Redesigning a nanobody against the bacterial toxin RelE, trial by trial

The target is the bacterial toxin RelE. Residues are numbered sequentially along each chain as shown.

Target sequence: MRHCRMIKFMKTKPITVVETSVFTRRADKILGEEGRKAVIDFLANNPLAGDEIPETGGVRKVRISARGKGKSGGARVIYYYLDDDMPLFALLIYGKDEQDDMTAEQKKIVSKLAASIKGSHRRRKVK
Starting nanobody: DVQLQASGGGSVQAGGSLRLSCVASQNIFDFYIMGWYRQVPGSQRERVALILEDVTDYAGSVEGRFTISRDNAKNSIYLQMNNLKPEDSAVYYCRASTSRDYWGQGTQVTVSS

The predicted pose of the binder on its target:
């Protein structure tokens, strides 16, 4: 029943995903184009799959399996999701072998990016 | 592998301006964060400014005086430094970060009273 084009009951439609330029290039390098598109589709249908990162104002981290075996061998996707009234923003991605968690510097600037995205959405609603 | 070439340092009087440049050997969107750090002998390198996409972050001591920017077509970032003070004297390093940190060779900034 998930991802069915013809939906009989109320079914959440996939939300729009917007990628940062950094995300697009890094995801293509880590996962390849097909893998990046699969991650985007996954996020579009599962915006709450990631765990919220404390003190970031709604930034989440989710583990995505890459190809091959191993349940934690893929990538970490950092994304911003507030609600269904705005797109989900895929912000960063890094491989399992690259980092375990964001550094304090990364958290700070990612939080500012999320705040900037939220502020832009508010302005569009206010006309 | 990854090369960062920093330039634009020099000597100026207090209140003066300088513009630093850093050219990367590859597309700057291959990095998570780029930025500028500075170091005075005997101290650790300190963050000056970071840039990710269209957002920036500054150390409090330089906010309002320094501006980081990028030119994607030239694989470059810049640091415009205005109203320079003697305490801004340091070697300035550009940094590009993925799972590793890549550093430029540094460029000396000297601000005299």
């Amino acid at each position: 029943m998930r991802h069915c084009r013809m939906i009989k009951f109320m079914k959440t439609k996939p939300i729009t995903v917007v990628e940062t330029s950094v995300f697009t290039r890094r995801a293509d390098k880590i996962l390849g184009e097909e893998g990046r598109k699969a991650v985007i589709d996954f996020l579009a249908n599962n915006p709450l799959a990631g765990d919220e990162i404390p003190e970031t104002g709604g930034v989440r981290k989710v583990r995505i399996s890459a190809r091959g075996k191993g349940k934690s061998g893929g990538a970490r996707v950092i994304y911003y999701y507030l609600d269904d009234d705005m797109p989900l923003f895929a912000l960063l991605i890094y491989g399992k072998d690259e980092q375990d968690d964001m550094t304090a510097e990364q958290k700070k600037i990612v939080s500012k990016l999320a705040a900037s995205i939220k502020g832009s959405h508010r302005r569009r609603k206010v006309k | 592998d990854v090369q960062l070439q920093a330039s634009g340092g020099g000597s100026v009087q207090a209140g003066g301006s300088l513009r630093l440049s850093c050219v990367a050997s590859q597309n700057i969107f291959d990095f998570y964060i780029m930025g500028w750090y500075r170091q005075v002998p005997g101290s650790q390198r300190e963050r000056v400014a970071l840039i990710l996409e269209d957002v920036t972050d500054y150390a409090g001591s330089v906010e309002g005086r320094f501006t980081i920017s990028r030119d994607n077509a030239k694989n470059s970032i810049y640091l415009q430094m205005n109203n320079l003070k003697p305490e801004d004297s340091a070697v300035y390093y550009c940094r590009a970060s993925t799972s590793r940190d890549y550093w430029g060779q540094g460029t000396q900034v000297t601000v005299s009273s």

Every structure and every binding effect described here was computed; none was measured in a laboratory.

1. The first trial made p.Asn27Glu + p.Ser97Gln. Asn27, in CDR1, lay against the target's Arg25, while Ser97, in CDR3, had no lasting contact with the target. The complex between RelE and the p.Asn27Glu + p.Ser97Gln variant was predicted to bind more tightly than the running best, so both substitutions were carried forward into the parent sequence. In the new model Glu27 held no stable contact and Gln97 only grazed the target's Gln106. The clearer change was at the binder's Tyr32, which now packed on Val22 and Leu92 and hydrogen-bonded to Tyr94, while neighboring Phe29 and Asp30 gave up some contacts. The new side chains do little themselves, so the contacts don't show which one helped, or why.

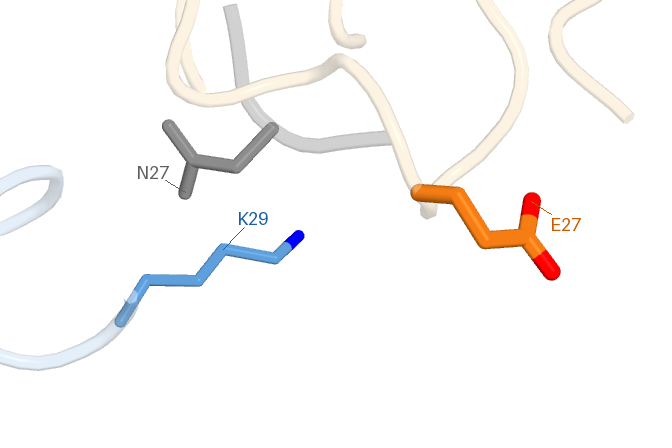
Close-up of p.Asn27Glu, with the old side chain in gray, the new one in orange and the target's Lys29 in blue. Each close-up shows one of several predicted models, with close polar atoms joined by dashes; some don't hold up in repeat predictions, and the text doesn't count them.

2. This trial made p.Leu50Phe + p.Leu52Arg, both in CDR2. In the parent sequence, now carrying Glu27 and Gln97, Leu50 lightly touched the target's Glu105 and Ile109. Leu52 sat against Ile109, Val110 and Leu113, a greasy stretch of target helix. The p.Leu50Phe + p.Leu52Arg variant was set against the running best, and its predicted binding to the target was found to be far inferior, so the parent sequence stayed as it was. The model offered no reliable placement for either new side chain, so there are no new contacts to read. A likely reason is that arginine brings a charge to a place where leucine had been resting on hydrophobic neighbors, though the trial can't separate that from the change at 50.

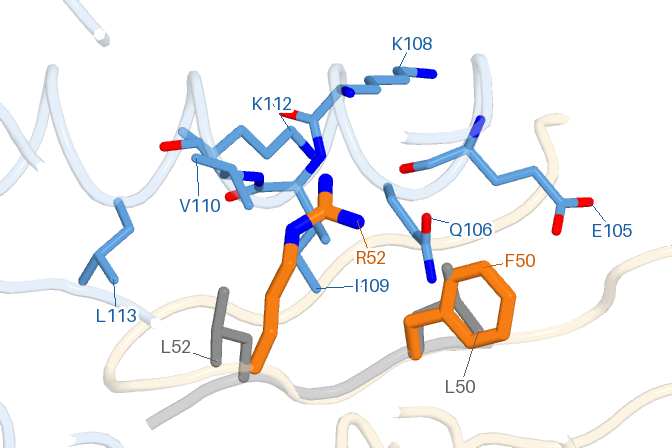
Close-up of p.Leu52Arg and p.Leu50Phe, with the target's Glu105, Gln106, Lys108, Ile109, Val110, Lys112 and Leu113.

3. Next came p.Glu27Lys + p.Phe29Met in CDR1. Glu27 had no steady partner on the target, and Phe29 packed on Arg25. p.Glu27Lys + p.Phe29Met, applied to this binder, was predicted to yield a binder of the target roughly equivalent to the running best, and neither substitution was kept. Lys27 ended up near Arg25, positive beside positive. Met29 still packed on Arg25 and added a hydrogen bond to it from its own backbone. Nearby, Asp30 gained a salt bridge with Arg25, while Tyr32 lost its hydrogen bonds to Tyr94 and Gln99. The even result may reflect gains and losses that offset each other, with methionine preserving a nonpolar side chain at 29.

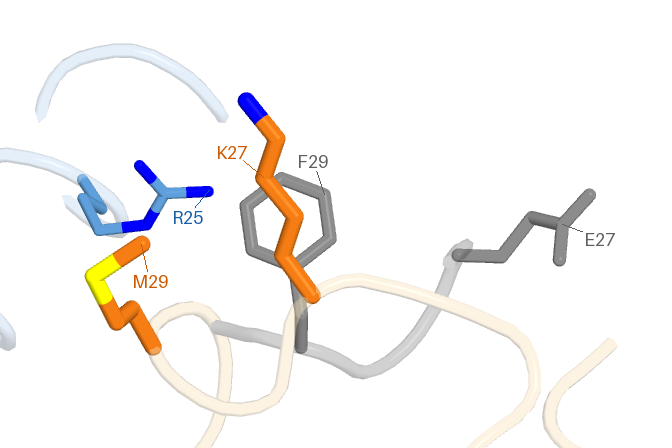
Close-up of p.Phe29Met and p.Glu27Lys, with the target's Arg25.

4. This trial made p.Tyr32Gln + p.Leu50Phe. Tyr32, in CDR1, was one of the busiest residues in the parent sequence: it packed on the target's Val22, Leu92 and Tyr94 and hydrogen-bonded to Tyr94 and Gln99. Leu50 made the same light contact with Glu105 and Ile109 as before. If I had to sum up p.Tyr32Gln + p.Leu50Phe in a word, it'd be worse, and by a large margin in the prediction. The parent sequence was unchanged. Neither new residue could be placed with confidence. Glutamine can still hydrogen-bond, but it has no aromatic ring to cover Val22, Leu92 and Tyr94, which is a plausible part of the loss.

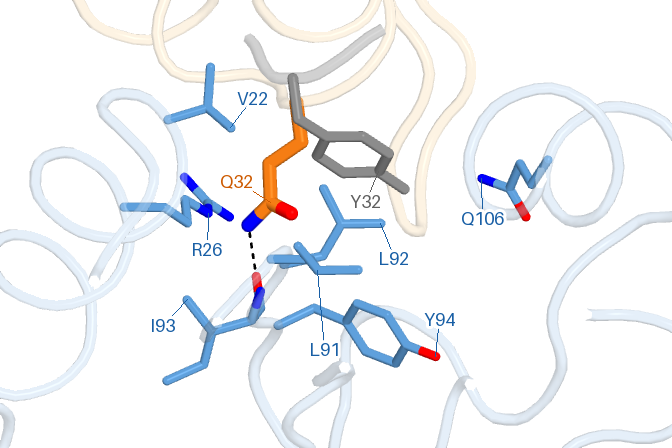
Close-up of p.Tyr32Gln, with the target's Val22, Arg26, Leu91, Leu92, Ile93, Tyr94 and Gln106.

5. Two CDR2 residues changed here: p.Leu52Phe + p.Val55Leu. Leu52 packed on the target's Ile109, Val110 and Leu113, and Val55 packed on Lys112 and Leu113. The complex between RelE and the p.Leu52Phe + p.Val55Leu variant was predicted to bind far less tightly than the running best, so neither was adopted. Again the model gave no trustworthy pose. Both replacements are hydrophobic, so lost greasiness is not the issue. Both are also larger than what they replaced, and this part of the interface may have little room to spare.

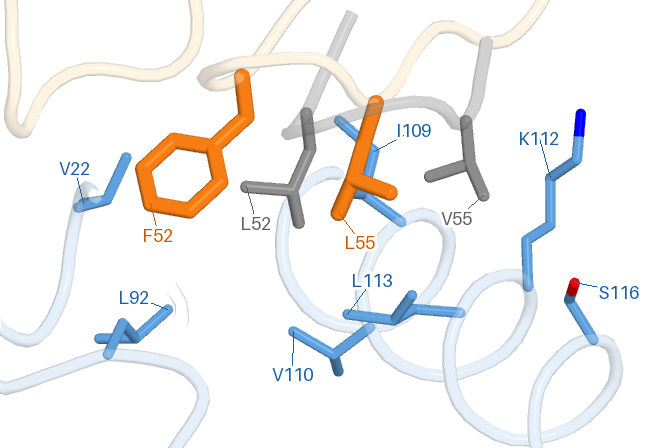
Close-up of p.Leu52Phe and p.Val55Leu, with the target's Val22, Leu92, Ile109, Val110, Lys112, Leu113 and Ser116.

6. The substitutions were p.Ile33Met + p.Asp57Tyr. Ile33, in CDR1, packed on the target's Gln106 and Ile109. Asp57, in CDR2, lay between two positive residues, packing on Lys108 and Lys112 and forming salt bridges with both. The p.Ile33Met + p.Asp57Tyr variant was set against the running best, and its binding to the target was computed to be far inferior. The parent sequence stood. With no dependable pose, what the new side chains do is unknown. Tyrosine does not carry aspartate's negative charge, so losing the pairing with the two lysines is a reasonable suspect, though Ile33 changed as well.

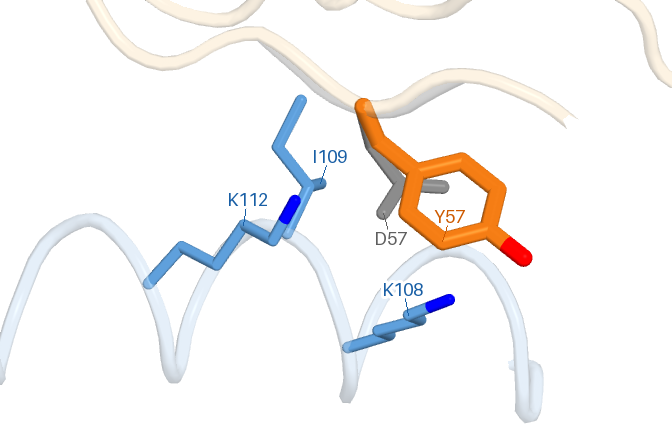
Close-up of p.Asp57Tyr, with the target's Lys108, Ile109 and Lys112.

7. This trial made p.Phe29Asn + p.Gln97Gly. Phe29 packed on the target's Arg25, and Gln97 just brushed Gln106. p.Phe29Asn + p.Gln97Gly, applied to this binder, was predicted to yield a looser binder of the target, and it was not carried forward. Asn29 still packed on Arg25, while Gly97 touched nothing steadily. Tyr32 also lost its hydrogen bonds to Tyr94 and Gln99, but the same loss accompanied the even result of trial 3, so it is a weak explanation alone. Asparagine is smaller and more polar than phenylalanine or methionine, which may have weakened the packing at 29.

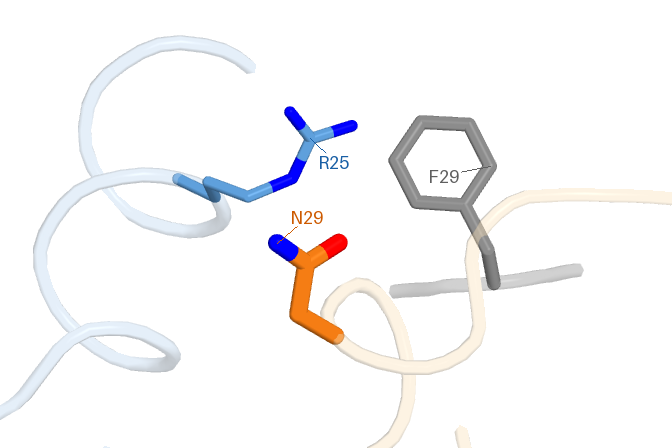
Close-up of p.Phe29Asn, with the target's Arg25.

8. Two CDR1 neighbors changed together: p.Asp30Asn + p.Tyr32Arg. Asp30 formed salt bridges with the target's Arg26 and Lys29, and Tyr32 had its packing on Val22, Leu92 and Tyr94 along with hydrogen bonds to Tyr94 and Gln99. If I had to sum up p.Asp30Asn + p.Tyr32Arg in a word, it'd be worse, with a large predicted drop. The parent sequence kept both original residues. No confident arrangement emerged for the new pair. The charges suggest a reason: the swap removes a negative residue and adds a positive one beside a target surface already rich in arginine and lysine.

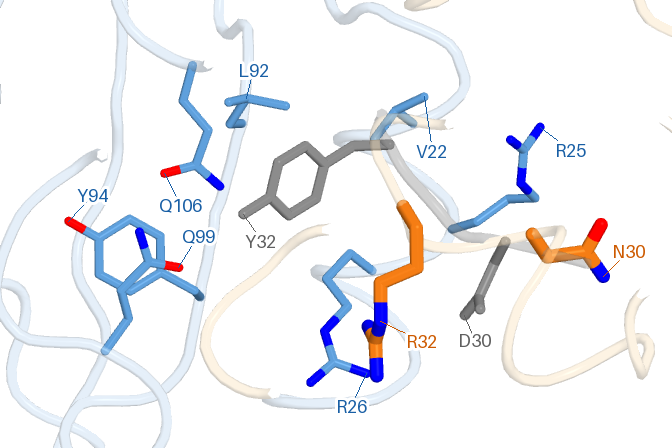
Close-up of p.Tyr32Arg and p.Asp30Asn, with the target's Val22, Arg25, Arg26, Leu92, Tyr94, Gln99 and Gln106.

9. In CDR3, this trial made p.Gln97Thr + p.Ser99Gly. Gln97 had only its slight touch on the target's Gln106, and Ser99 packed on Glu98. The complex between RelE and the p.Gln97Thr + p.Ser99Gly variant was predicted to bind more tightly than the running best, and both substitutions joined the parent sequence. Thr97 hydrogen-bonded to Gln106, and Gly99 formed a hydrogen bond to Gln99 through its backbone. The binder's Thr98 now packed on Tyr94, and Tyr32 exchanged its hydrogen bonds to Tyr94 and Gln99 for one to Arg26. The new polar contacts along CDR3 may account for the gain, but the pair was tested together, so neither member can claim it.

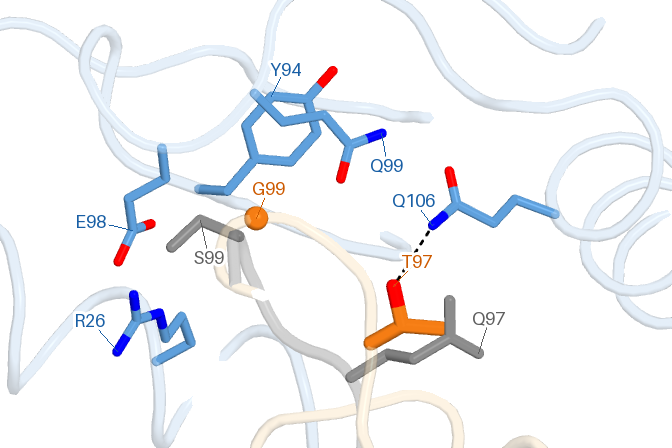
Close-up of p.Ser99Gly and p.Gln97Thr, with the target's Arg26, Tyr94, Glu98, Gln99 and Gln106.

10. This trial made p.Asp30Glu + p.Gly99Ser, the second restoring the serine replaced in trial 9. In the updated parent sequence Asp30 packed on the target's Arg25, and Gly99 made its backbone hydrogen bond to Gln99. The p.Asp30Glu + p.Gly99Ser variant was set against the running best, and its predicted binding to the target was found to be far inferior, so both were dropped. Glu30 kept its packing on Arg25 and even gained a salt bridge with it. Ser99 went back to packing on Glu98, while Thr98 lost Tyr94 and Arg100 lost its packing on Glu98. Those losses point toward a disturbed CDR3, but they look small beside so large a drop, and the contacts do not fully explain it.

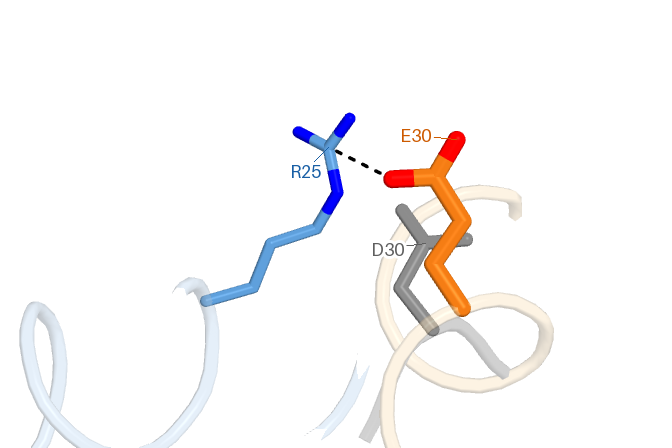
Close-up of p.Asp30Glu, with the target's Arg25.

11. Back in CDR2, the substitutions were p.Ile51Phe + p.Leu52Lys. Ile51 made only a glancing contact with the target's Ile109, whereas Leu52 packed on Ile109, Val110 and Leu113. p.Ile51Phe + p.Leu52Lys, applied to this binder, was predicted to yield a far looser binder of the target, and the parent sequence was left alone. The new side chains had no reliable pose. As with arginine in trial 2, lysine puts a positive charge where a nonpolar residue had been packing on nonpolar ones, a probable mismatch. The larger residue at 51 may have contributed too.

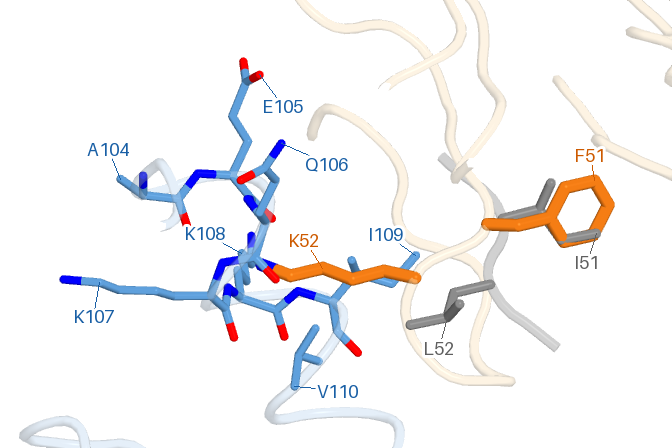
Close-up of p.Leu52Lys and p.Ile51Phe, with the target's Ala104, Glu105, Gln106, Lys107, Lys108, Ile109 and Val110.

12. This trial made p.Ile33Tyr + p.Asp57Asn. Ile33 packed on the target's Gln106 and Ile109. Asp57 packed on Lys108, Ile109 and Lys112, with salt bridges to both lysines. If I had to sum up p.Ile33Tyr + p.Asp57Asn in a word, it'd be worse, and the model put the loss as large. Neither change was retained, and neither new residue settled into a confident position. Asparagine is close to aspartate in size but uncharged, so the result fits the idea that the negative charge at 57 matters. The bulkier, more polar tyrosine at 33 is an equally open suspect.

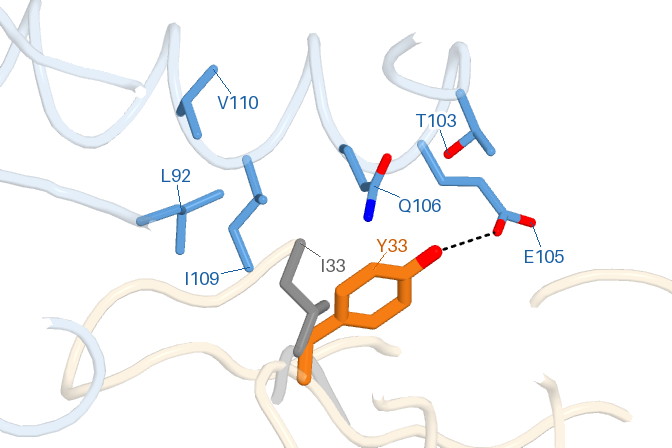
Close-up of p.Ile33Tyr, with the target's Leu92, Thr103, Glu105, Gln106, Ile109 and Val110.

13. Here the pair was p.Ile51Val + p.Asp57Trp. Ile51 still made just its light contact with the target's Ile109, and Asp57 still bridged Lys108 and Lys112 while packing on Ile109. The complex between RelE and the p.Ile51Val + p.Asp57Trp variant was predicted to bind far less tightly than the running best, so the parent sequence remained in place. No dependable pose was found. Isoleucine to valine is a mild change at a residue with little contact, so the more likely culprit is tryptophan, which is large and cannot supply the negative charge that paired with the lysines.

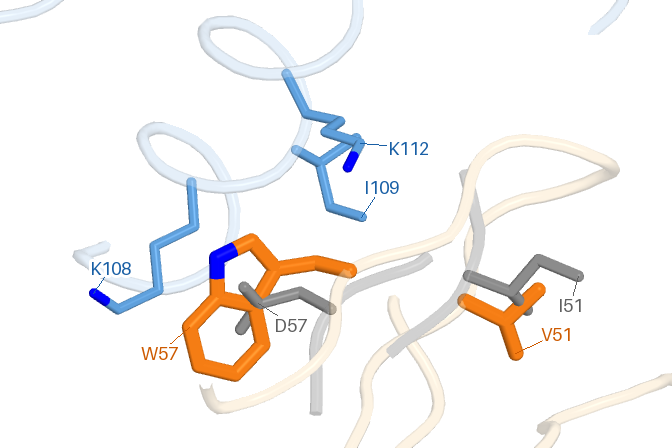
Close-up of p.Asp57Trp and p.Ile51Val, with the target's Lys108, Ile109 and Lys112.

14. This trial made p.Glu27Asn + p.Thr98Glu. Glu27 had no stable contact, and the binder's Thr98, in CDR3, packed on the target's Tyr94. The p.Glu27Asn + p.Thr98Glu variant was set against the running best, and its binding to the target was predicted to be inferior. Both substitutions were set aside. Asn27 grazed Arg25. The binder's new Glu98 formed a salt bridge with the target's Arg26, but it also sat close to the target's own Glu98, negative near negative. Meanwhile Thr97 lost its hydrogen bond to Gln106 and Gly99 its backbone bond to Gln99. The new salt bridge probably did not make up for the repulsion and the lost CDR3 contacts.

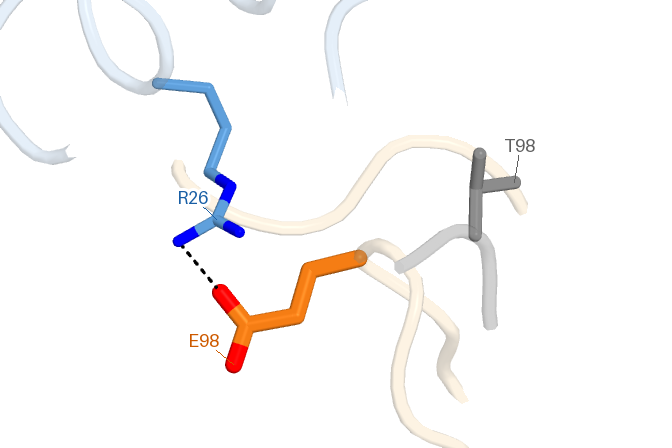
Close-up of p.Thr98Glu, with the target's Arg26.

15. Two adjacent CDR3 residues were enlarged: p.Thr98Leu + p.Gly99Tyr. Thr98 packed on the target's Tyr94, and Gly99 held its backbone hydrogen bond to Gln99. p.Thr98Leu + p.Gly99Tyr, applied to this binder, was predicted to yield a looser binder of the target, so the parent sequence kept its threonine and glycine. Leu98 packed on Leu92, Gln99, Met102 and Gln106, and Tyr99 on Arg26, Tyr94 and Glu98. That is a broader set of neighbors, yet the prediction fell. The cost may lie in the loss of glycine's backbone bond and of Arg100's packing on Glu98, as the bulkier side chains took up space.

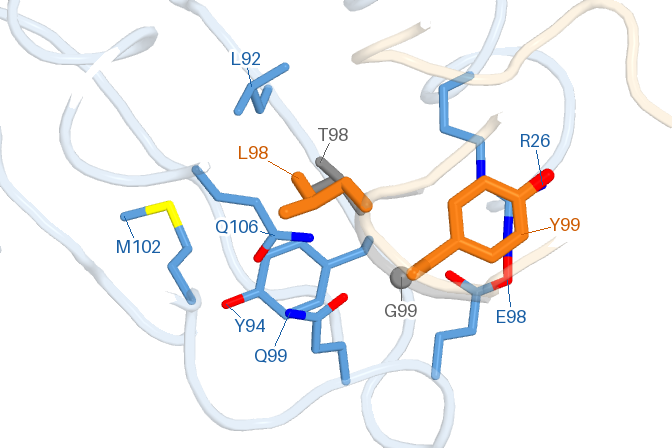
Close-up of p.Thr98Leu and p.Gly99Tyr, with the target's Arg26, Leu92, Tyr94, Glu98, Gln99, Met102 and Gln106.

16. This trial made p.Gln26Glu + p.Thr56Tyr. Gln26, in CDR1, had no steady contact with the target, and Thr56, in CDR2, touched it through a backbone hydrogen bond to Lys112. If I had to sum up p.Gln26Glu + p.Thr56Tyr in a word, it'd be neutral, since the predicted binding was about the same. The pair was not carried forward. Glu26 still touched nothing steadily, and Tyr56 kept the same backbone bond. That bond does not depend on the side chain, which may be why the swap mattered so little. Arg100 did lose its salt bridge with the target's Glu98, without a visible penalty overall.

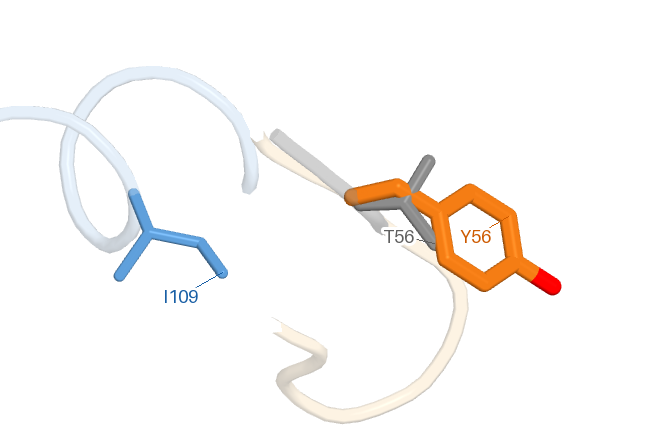
Close-up of p.Thr56Tyr, with the target's Ile109.

17. This trial made p.Glu27Gln + p.Phe31Glu in CDR1. Glu27 still had no lasting contact, and Phe31 barely reached the target's Val22. The complex between RelE and the p.Glu27Gln + p.Phe31Glu variant was predicted to bind more tightly than the running best, and both substitutions were carried forward. Gln27 formed a hydrogen bond to Lys29 through its backbone. Glu31 packed on Arg25, Arg26 and Lys29 and made salt bridges with Arg26 and Lys29. A negative side chain facing a positive cluster is a natural fit, so Glu31 is the likelier contributor, although the two were not tested apart.

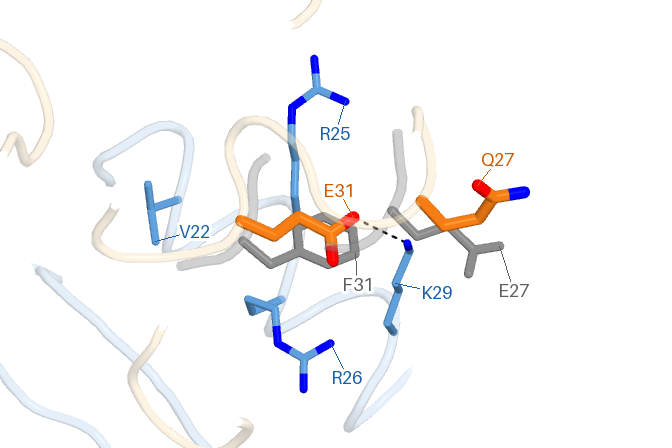
Close-up of p.Phe31Glu and p.Glu27Gln, with the target's Val22, Arg25, Arg26 and Lys29.

The overall best is the design from trial 17. It differs from the starting nanobody by p.Asn27Gln + p.Phe31Glu + p.Ser97Thr + p.Ser99Gly, and it is predicted to bind far better than that start.

Best design: DVQLQASGGGSVQAGGSLRLSCVASQQIFDEYIMGWYRQVPGSQRERVALILEDVTDYAGSVEGRFTISRDNAKNSIYLQMNNLKPEDSAVYYCRATTGRDYWGQGTQVTVSS

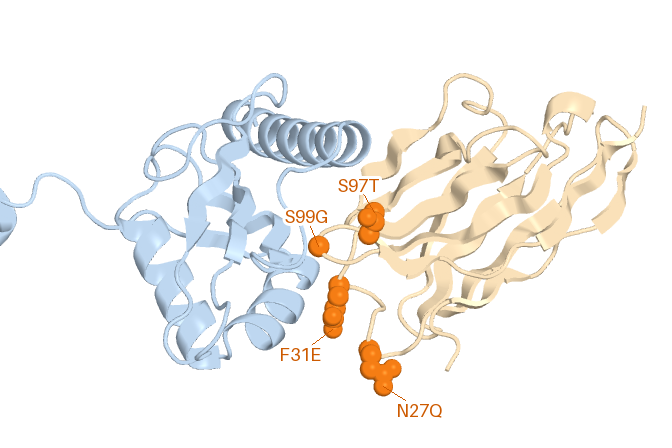
The whole complex, with the target in pale blue, the binder in pale orange and the side chains that differ from the starting nanobody as orange spheres.

What does RelE want from a binder here? The predictions favor matching two kinds of surface: positive patches that call for acids, and a nonpolar strip that calls for compact, greasy side chains.

The first positive patch is Arg25, Arg26 and Lys29, which faces CDR1. Glutamate at 31 suits it in the model, and aspartate at 30 belongs there too. The trials that changed Asp30 both fell sharply, even when glutamate kept the charge, but each also altered another residue. The second patch is Lys108 and Lys112, served by Asp57. Tyrosine, asparagine and tryptophan all failed there in the predictions, always alongside a second change, so a negative charge at 57 is strongly favored rather than proven.

The nonpolar strip runs through Ile109, Val110 and Leu113. Leucine at 52 is the best choice seen: arginine, lysine and phenylalanine each came with a large predicted loss. Isoleucine at 33 and valine at 55 are also best left alone, with less certainty, as is leucine at 50. Tyr32 needs its aromatic ring, since both glutamine and arginine coincided with steep drops.

In CDR3, the predictions favor small residues: threonine at 97 and 98, and glycine at 99, where the backbone itself reaches Gln99. Larger or negatively charged replacements at 98 did not pay off, even when they gained contacts. Positions 26, 27 and 56 look tolerant, and 29 accepted methionine better than asparagine. Arg95, which pairs with the target's Glu105, and Glu53, which hydrogen-bonds near Ser21 and Val22, also look important in the model, but they were never varied.

What to avoid follows from this: positive charge near the arginines and lysines or on the nonpolar strip, extra bulk in CDR2 where the fit seems close, and the assumption that more contacts must mean a better binder.